Mutations in a minibinder against pteridine reductase

The target was pteridine reductase from Pseudomonadota.

Target sequence: MDKTALITGAAHRIGAQIVRTLHAAGYRVAVHYNTSRVQAEKLSAELNAQRPASAIAIPGDLTTSDFASKLVAVVSGKWGRLDVLINNAALYQPSDPDSADCAQWDTIIATNLRAPYLLSTAALPWLRRSTGVIINLTDIYALRPQFGYAAYCASKAGLVGLTKAMALDLAPQVRVNGIAPGPILWATDDNPKHRAAVIEKTPLGRLGTTTDIAAAVRYLADAPYVTGQILEVDGGRSIVI

Starting binder sequence: SSYDFMTIEQLKAEIAKLKRAIDANGDDPDLLDELYPTEGADLDDEEAEANRKRALEILKARYARLKATLARKEREGQ

The two are predicted to dock like this:
């Protein structure tokens, strides 16, 4: 009866807001985290206080190749269904254009691109049964890159391609879409000059919030004629960079 | 070397710029952001600090490569 969602990197910021938004919509939510145990357990306890047995926190490192199947098995074993997969976990790191770091490259690719692929594959039997949806958190920098972040930008560009390819392959049973966030306000901003510059260049004249991203997730989760699309939620930032 | 296109004057200017950023040890966020922007990232304070440290290591490596290029050009009279 109750729909079930798995959200990766869900302990704080965008991931946590997606969890809260889907939970408020009646979903049972699996809160995946790597190292943020206190935040993930606090969030799960808060949600379980609202509806018993409606949230679980699941630790794990997405860079290990067998973790994706284990993560899906925990969720499906707990609740017997999976309706929504949110690939939100990401590693955002600068890279040196003058000196390749293969270990860093492998870690960025494994987290940002391979893990969504492995999770989507592991989740597919369950998503097919529920006529479910995959939503990948990309980045406006996937196609409008940021200086100094070549490995990260490549990983997010790859995720755009993966989103479209899996949308084609998994139709008609499973929809696959992406959300490309732009500049998002969180509680702390320690560079007021940089923030002012971003706001000045953003057509809507403000930073977005994690709520703006979560609203787009909710829309795509319920949009039966939308697949293969990347929705930019960025205040117009991507059209001026 | 990847910096051979730069003149001695250009190398000295860039080295001085990087030295200021490195000597601040990431305490000047405007200077670090000028050299390595972090616009719009969904990071907590711990992740942002880790990225700041990583950016500084990249700048230190670039600084060392620029200094090596400068020393070679001065030795060769270029």
């Amino acid at each position: 009866m109750d729909k079930t969602a798995l959200i990766t990197g869900a302990a704080h910021r965008i991931g946590a807001q997606i969890v809260r938004t889907l939970h408020a919509a009646g979903y049972r939510v699996a809160v995946h985290y790597n190292t943020s145990r206190v935040q993930a357990e606090k969030l799960s306890a808060e949600l379980n206080a609202q509806r018993p047995a409606s949230a679980i926190a699941i630790p794990g490192d997405l860079t290990t190749s067998d973790f994706a199947s284990k993560l899906v098995a925990v969720v499906s074993g707990k609740w017997g269904r999976l309706d929504v997969l949110i690939n939100n976990a990401a590693l955002y790191q600068p890279s040196d254009p003058d000196s390749a770091d293969c270990a860093q490259w492998d870690t960025i690719i494994a987290t940002n691109l391979r893990a969504p692929y492995l999770l989507s594959t592991a989740a597919l039997p369950w998503l097919r049964r529920s006529t479910g949806v995959i939503i990948n958190l990309t980045d406006i920098y996937a196609l409008r890159p940021q200086f100094g972040y070549a490995a990260y930008c490549a990983s997010k560009a790859g995720l755009v391609g993966l989103t479209k390819a899996m949308a084609l392959d998994l139709a008609p049973q499973v929809r696959v879409n992406g959300i490309a966030p732009g500049p998002i306000l969180w509680a702390t901003d320690d560079n007021p000059k940089h923030r002012a510059a971003v706001i000045e260049k953003t057509p809507l004249g403000r930073l977005g919030t994690t709520t703006d991203i979560a609203a787009a997730v909710r829309y795509l989760a319920d949009a039966p004629y939308v697949t293969g699309q990347i929705l930019e939620v960025d205040g117009g930032r991507s059209i001026v960079i | 070397s990847s910096y051979d296109f730069m003149t001695i004057e250009q190398l000295k200017a860039e080295i001085a710029k990087l030295k200021r950023a490195i000597d601040a040890n990431g305490d000047d966020p405007d200077l670090l952001d000028e050299l390595y922007p972090t616009e719009g990232a969904d990071l907590d304070d711990e992740e942002a600090e880790a990225n700041r440290k990583r950016a500084l290591e990249i700048l230190k490596a670039r600084y060392a490569r620029l200094k090596a290029t400068l020393a070679r050009k001065e030795r060769e009279g270029q």

All structures and binding outcomes here are computed predictions, with no experimental measurements behind them.

Trial 1. Y36E replaced a binder loop tyrosine that lay against target P94 and G148 and hydrogen-bonded to the backbone of target S95. It likely made the binder looser than the starting design, which remained the current lead. The variant could not be placed reliably, though a charged glutamate is presumably a poor substitute for a ring against proline.

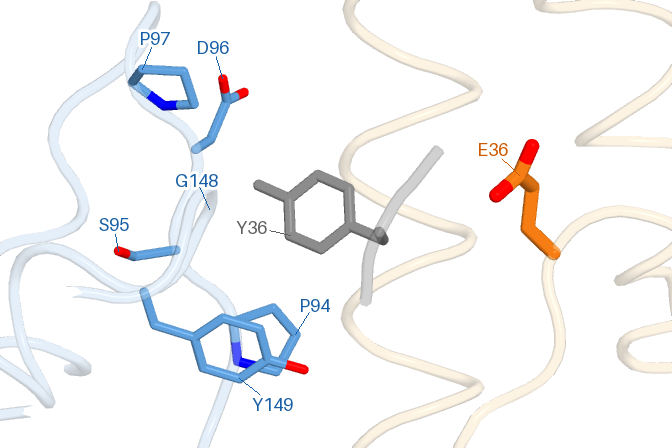
Y36E overlaid on the earlier pose near target P94, S95 and G148, with the old side chain gray, the new one orange and target residues blue. Each close-up shows one of several predicted models, with close polar atoms joined by dashes; the text counts only contacts that most of the models share.

Trial 2. E47Y changed a glutamate in binder helix 3 that formed a salt bridge with target R13. Taken alone, the variant was predicted to bind less tightly than the current lead. Its position on the target was uncertain, so losing the charge pair is only a possible explanation.

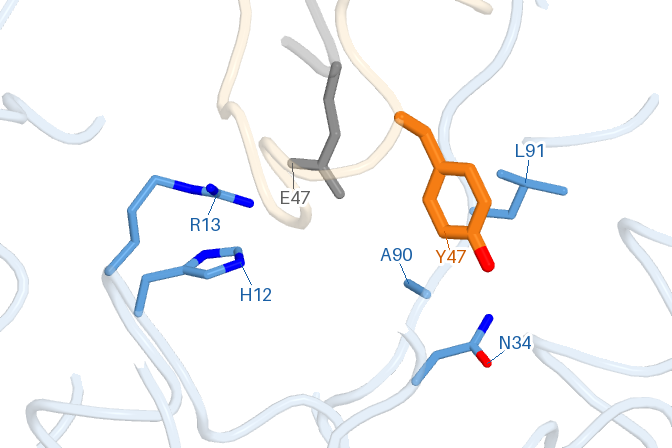
E47Y overlaid on the earlier pose near target H12 and R13.

Trial 3. E34M altered a helix 2 residue with no lasting target contact. The prediction classed it as strongly affinity-enhancing, and it became the current lead. Methionine settled against target F147, G148 and Y149, with a backbone hydrogen bond to Y149. The pose shifted, bringing binder D30 and L31 onto target F147 and binder L32 onto target H194, while binder Y36 left target P94 and G148. A flexible, nonpolar side chain probably suited this aromatic patch better than a carboxylate, which is costly to remove from water.

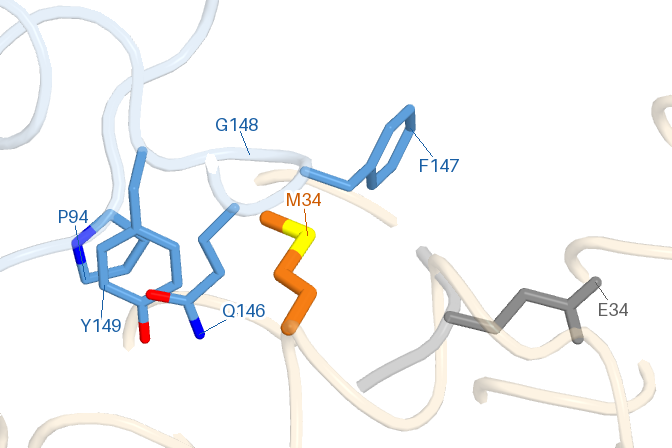
E34M beside target F147, G148 and Y149, with the old binder overlaid on the new pose.

Trial 4. Y3V and R62K came together. Binder Y3 hydrogen-bonded to target D98, while binder R62 only grazed target D98 and F147. The pair likely left binding neither tighter nor looser and was not kept. Neither replacement held a target contact, suggesting that these peripheral interactions contributed little.

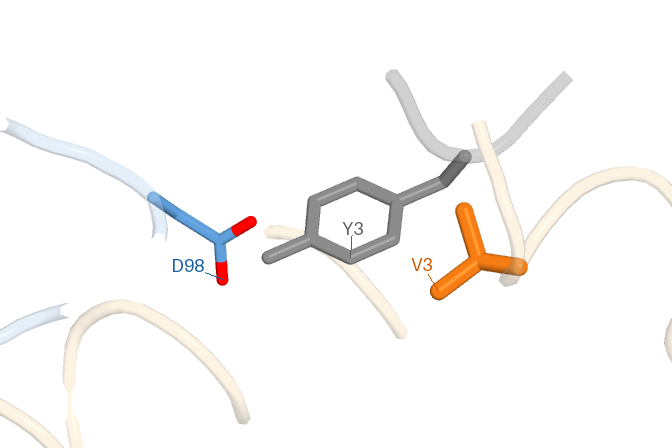
Y3V near target D98.

Trial 5. E49Q removed the charge from a helix 3 residue that made no persistent target contact. The variant was expected to bind less tightly than the current lead. Glutamine made none either, and small rearrangements elsewhere did not clearly explain the result.

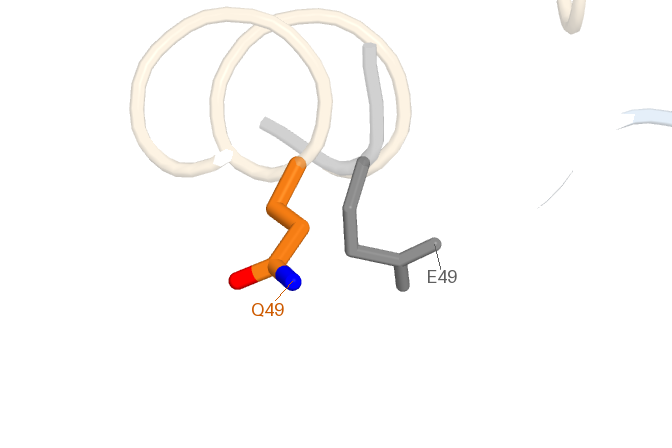
E49Q, with no target residue close enough to draw.

Trial 6. D33E lengthened a helix 2 residue that hydrogen-bonded to target H194 and, through its backbone, to target Q146. It was classed as affinity-neutral in the prediction and set aside. Glutamate kept the backbone bond but exchanged H194 for a hydrogen bond to target Y141 and a salt bridge with target R237, apparently an even trade.

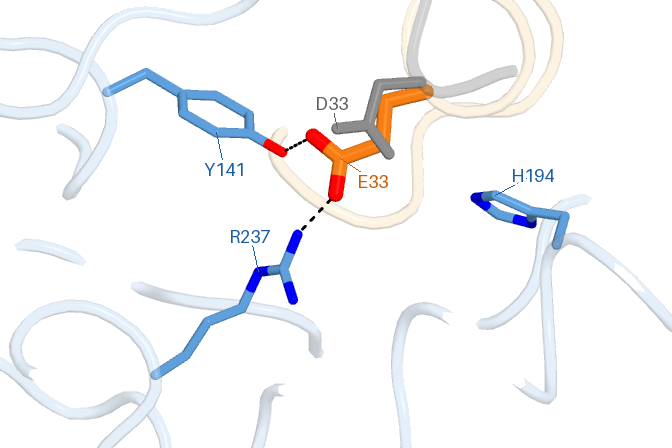
D33E among target Y141, H194 and R237.

Trial 7. L32S and L43W replaced two binder leucines: L32 in helix 2 touched target K193 and H194, and L43 in the loop touched target Y92. Together they likely made the binder much looser than the current lead. Serine retained only H194. Tryptophan added contacts with target R13, W186 and A187, but binder M34 lost its packing against target Y149. Disturbing that patch may have outweighed the gains, though neither mutation was tested separately.

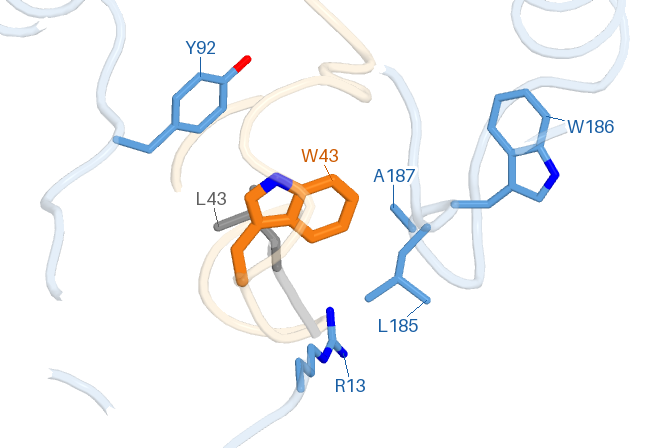
L43W near target R13, Y92, W186 and A187.

Trial 8. Y36Q revisited the loop tyrosine, which now rested on target N191 and H194 and hydrogen-bonded to H194 through its own backbone. The variant was predicted to bind far less tightly than the current lead, and no dependable pose emerged. Since neutral glutamine and charged glutamate both fared poorly, losing the ring probably mattered more than charge.

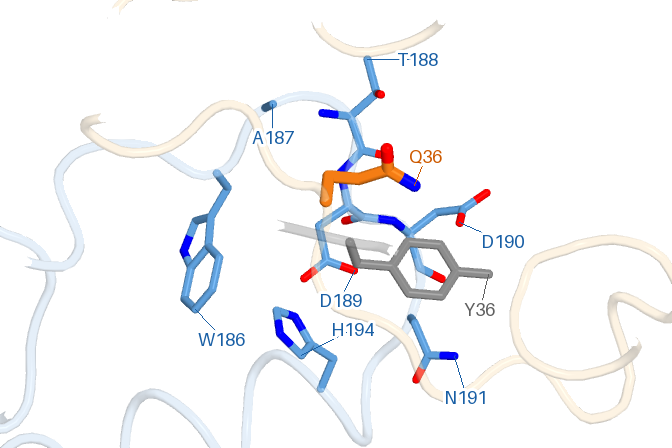
Y36Q overlaid on the earlier pose near target N191 and H194.

Trial 9. M34Y and I58V changed the binder methionine on target F147, G148 and Y149 and a helix 3 isoleucine spanning target P94, S95 and D96. The pair was predicted to be affinity-reducing and was dropped. Tyrosine kept methionine's contacts and added P94, whereas valine reached only D96. Either the stiffer ring or the shorter reach could have been responsible.

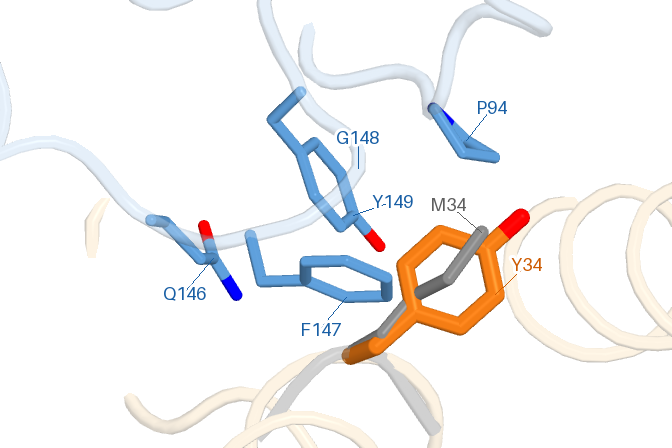
M34Y beside target P94, F147, G148 and Y149.

Trial 10. E39S and D42L removed two acids from the binder loop. E39 paired with target R237, hydrogen-bonded to target Y141 and touched target I140, G182 and P183; D42 paired with target R13 and contacted target I14. The mutations likely made the binder tighter, and both entered the current lead. Both new residues lay against target Y92, and L42 kept a backbone hydrogen bond to R13. Burying fewer charges may have repaid the lost salt bridges, but the two contributions could not be separated.

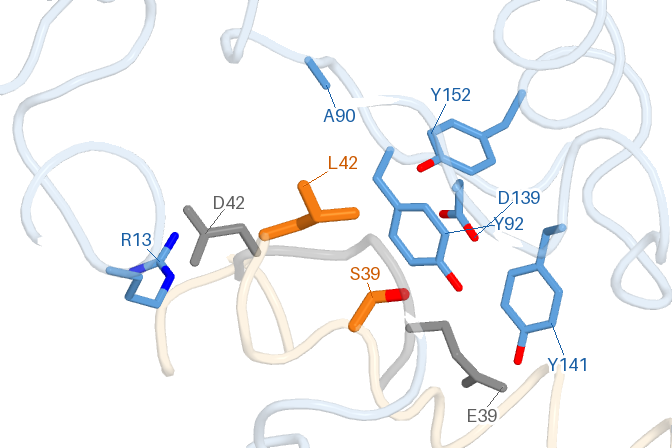
E39S and D42L near target R13, Y92 and Y141, with the old binder overlaid on the new pose.

Trial 11. L32F enlarged the binder leucine touching target K193 and H194. Taken alone, it was expected to bind much less tightly than the current lead. Phenylalanine touched only K193, while binder T38 lost target W186 and binder R52 lost its salt bridge with target D189. The rigid ring probably fitted poorly and unsettled nearby contacts.

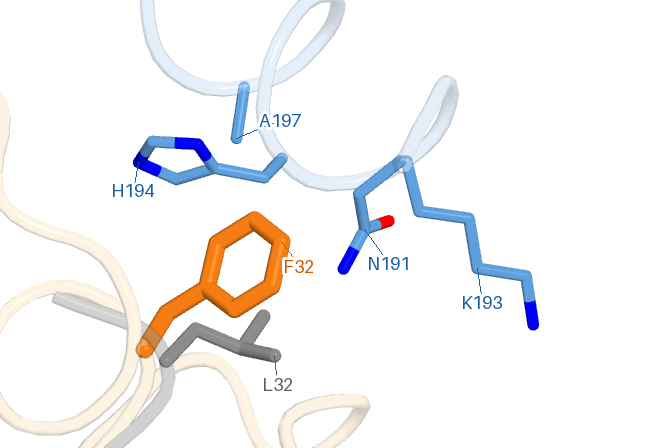
L32F near target K193 and H194.

Trial 12. L31A shortened a helix 2 leucine that leaned on target F147. Its predicted classification was strongly affinity-reducing. Alanine scarcely reached F147, and binder L42 and N51 lost contact with target Y92. Leucine's nonpolar bulk probably helped seat the whole binder.

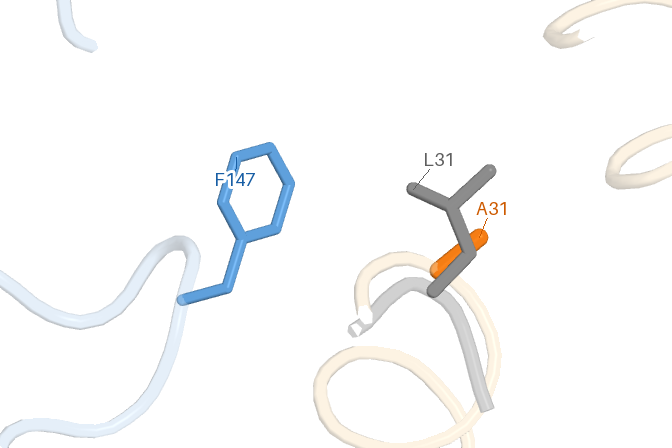
L31A beside target F147.

Trial 13. L32Q put a polar side chain at the binder position contacting target K193 and H194. It likely made the binder neither tighter nor looser, so leucine stayed. Glutamine kept H194, and binder D27 gained a salt bridge with K193, perhaps offsetting binder Y36's loss of target N191 and H194. Given the earlier serine and phenylalanine variants, position 32 seemed to care more about size and flexibility than polarity.

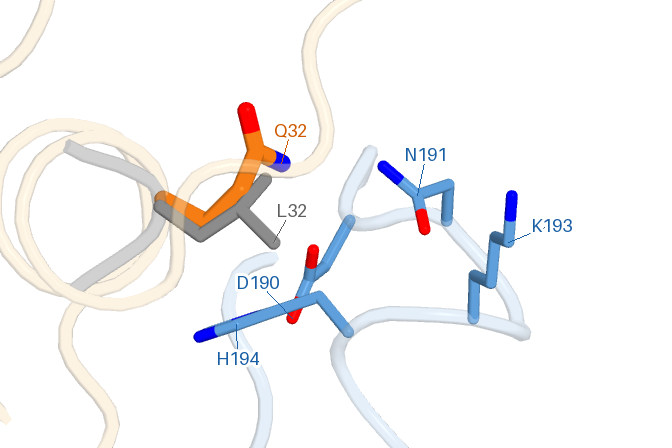
L32Q near target N191, K193 and H194.

Trial 14. T38V and R52Y changed a loop threonine touching target P183 and W186 and a helix 3 arginine paired with target D189. The variant was predicted to bind more tightly and became the current lead, carrying both mutations. Valine kept threonine's contacts and added target V198 and L207, while tyrosine held no target contact. Swapping a hydroxyl for a methyl plausibly suited this hydrophobic pocket, although valine's effect was not isolated.

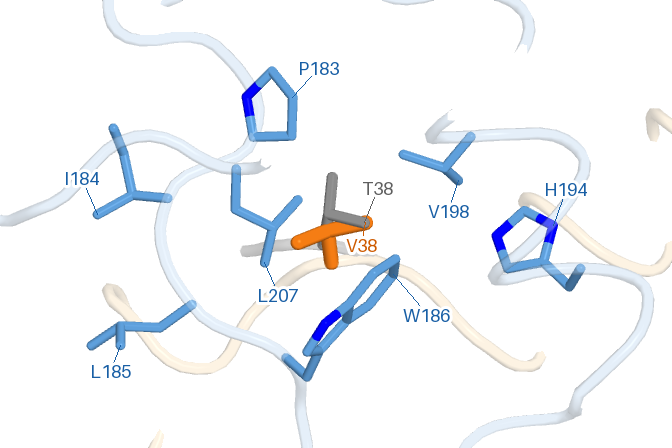
T38V among target P183, W186, V198 and L207.

Trial 15. D45S and N51G trimmed two helix 3 residues: D45 hydrogen-bonded to target T188, and N51 to target Y149. The prediction classed the pair as strongly affinity-reducing. Both bonds vanished and the pose shifted, costing binder G40 its backbone bond with target L185 and binder A41 its contacts with target I14 and I184. The original side chains may have held the loop in position, and glycine may also have weakened the helix.

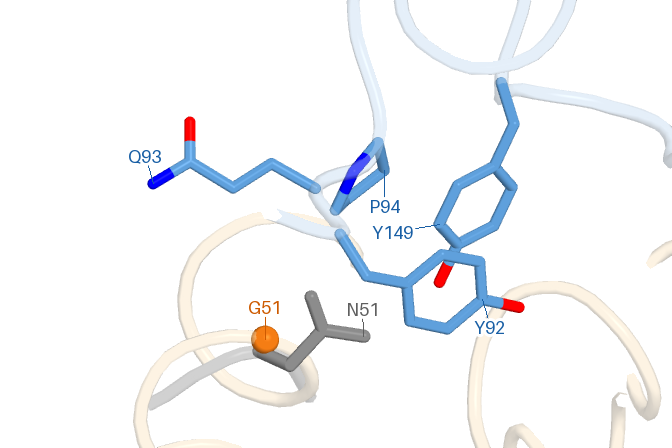
N51G near target P94 and Y149.

Trial 16. M34I and V38Y altered the binder methionine on target F147, G148 and Y149 and the binder valine among target P183, W186, V198 and L207. They likely made the binder far looser than the current lead. Isoleucine preserved methionine's contacts. Tyrosine hydrogen-bonded to target D139 and lay against target Y141, G182 and P183, abandoning W186, V198 and L207. The ring may have been too large for the pocket, though isoleucine's branching could also have contributed.

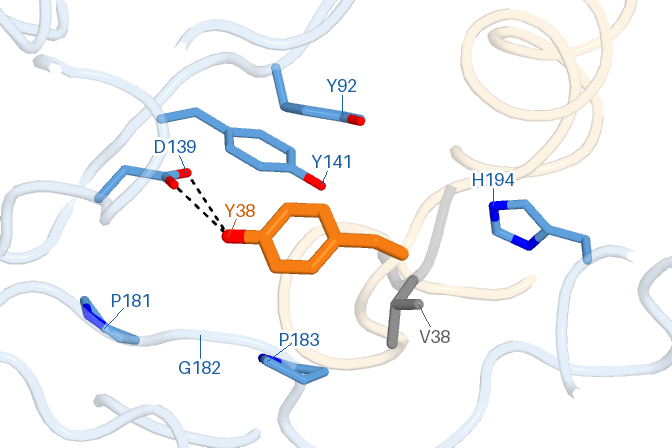
V38Y near target D139, Y141, G182 and P183.

Trial 17. V38M and L43D changed the same pocket valine and the loop leucine on target Y92. The variant was expected to bind about as tightly as the current lead and was not adopted. Methionine kept target P183, V198 and L207, lost W186 and added H194, R195 and a backbone bond with I184. Aspartate touched target H12 instead of Y92. Both mutations may have been tolerated, or their effects may have cancelled.

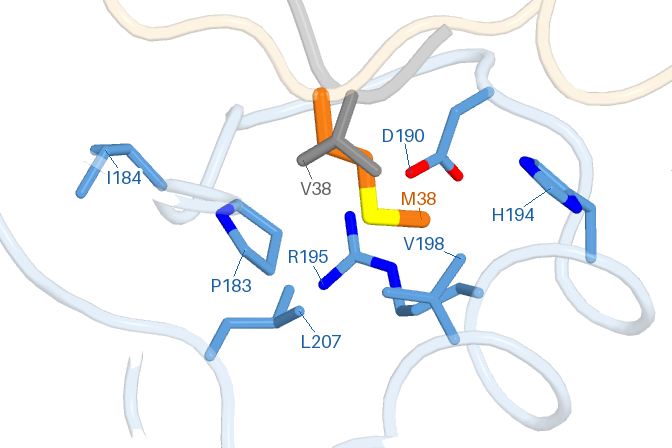
V38M among target P183, H194, V198 and L207.

The best design overall came from trial 14 and carried E34M, T38V, E39S, D42L and R52Y. It was predicted to bind far better than the start, with a confidently modelled interface.

Final binder sequence: SSYDFMTIEQLKAEIAKLKRAIDANGDDPDLLDMLYPVSGALLDDEEAEANYKRALEILKARYARLKATLARKEREGQ

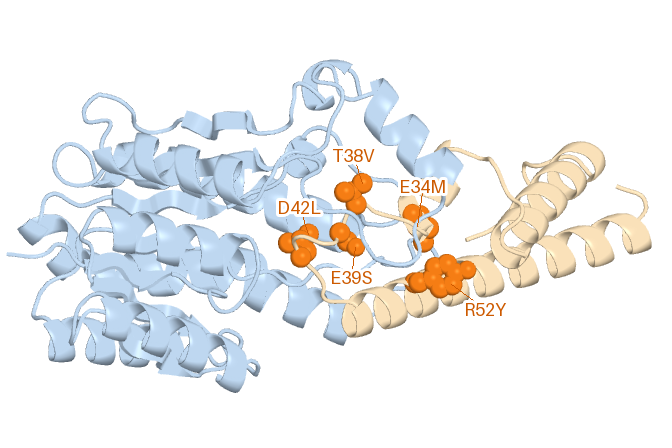
The final complex, with the target pale blue, the binder pale orange and side chains that differ from the start shown as orange spheres.

For this target, the predictions favored nonpolar coverage of its F147–Y149 patch, with methionine at binder position 34 and leucine at 31 giving the clearest evidence. Near target H194, they favored tyrosine at binder 36 and leucine or glutamine at 32. Paired mutations suggested, less firmly, an aliphatic residue at binder 38 for the target pocket of P183, W186, V198 and L207, and uncharged residues at binder 39 and 42 against target Y92. They also supported keeping binder D45 and N51 as hydrogen-bond partners for target T188 and Y149, and binder I58 over target P94–D96.

The predictions argued against rings at binder 32 and possibly 38, shortening binder L31, and replacing binder E47 with tyrosine or E49 with glutamine. Salt bridges were an unreliable guide, since two of the three improvements gave some up.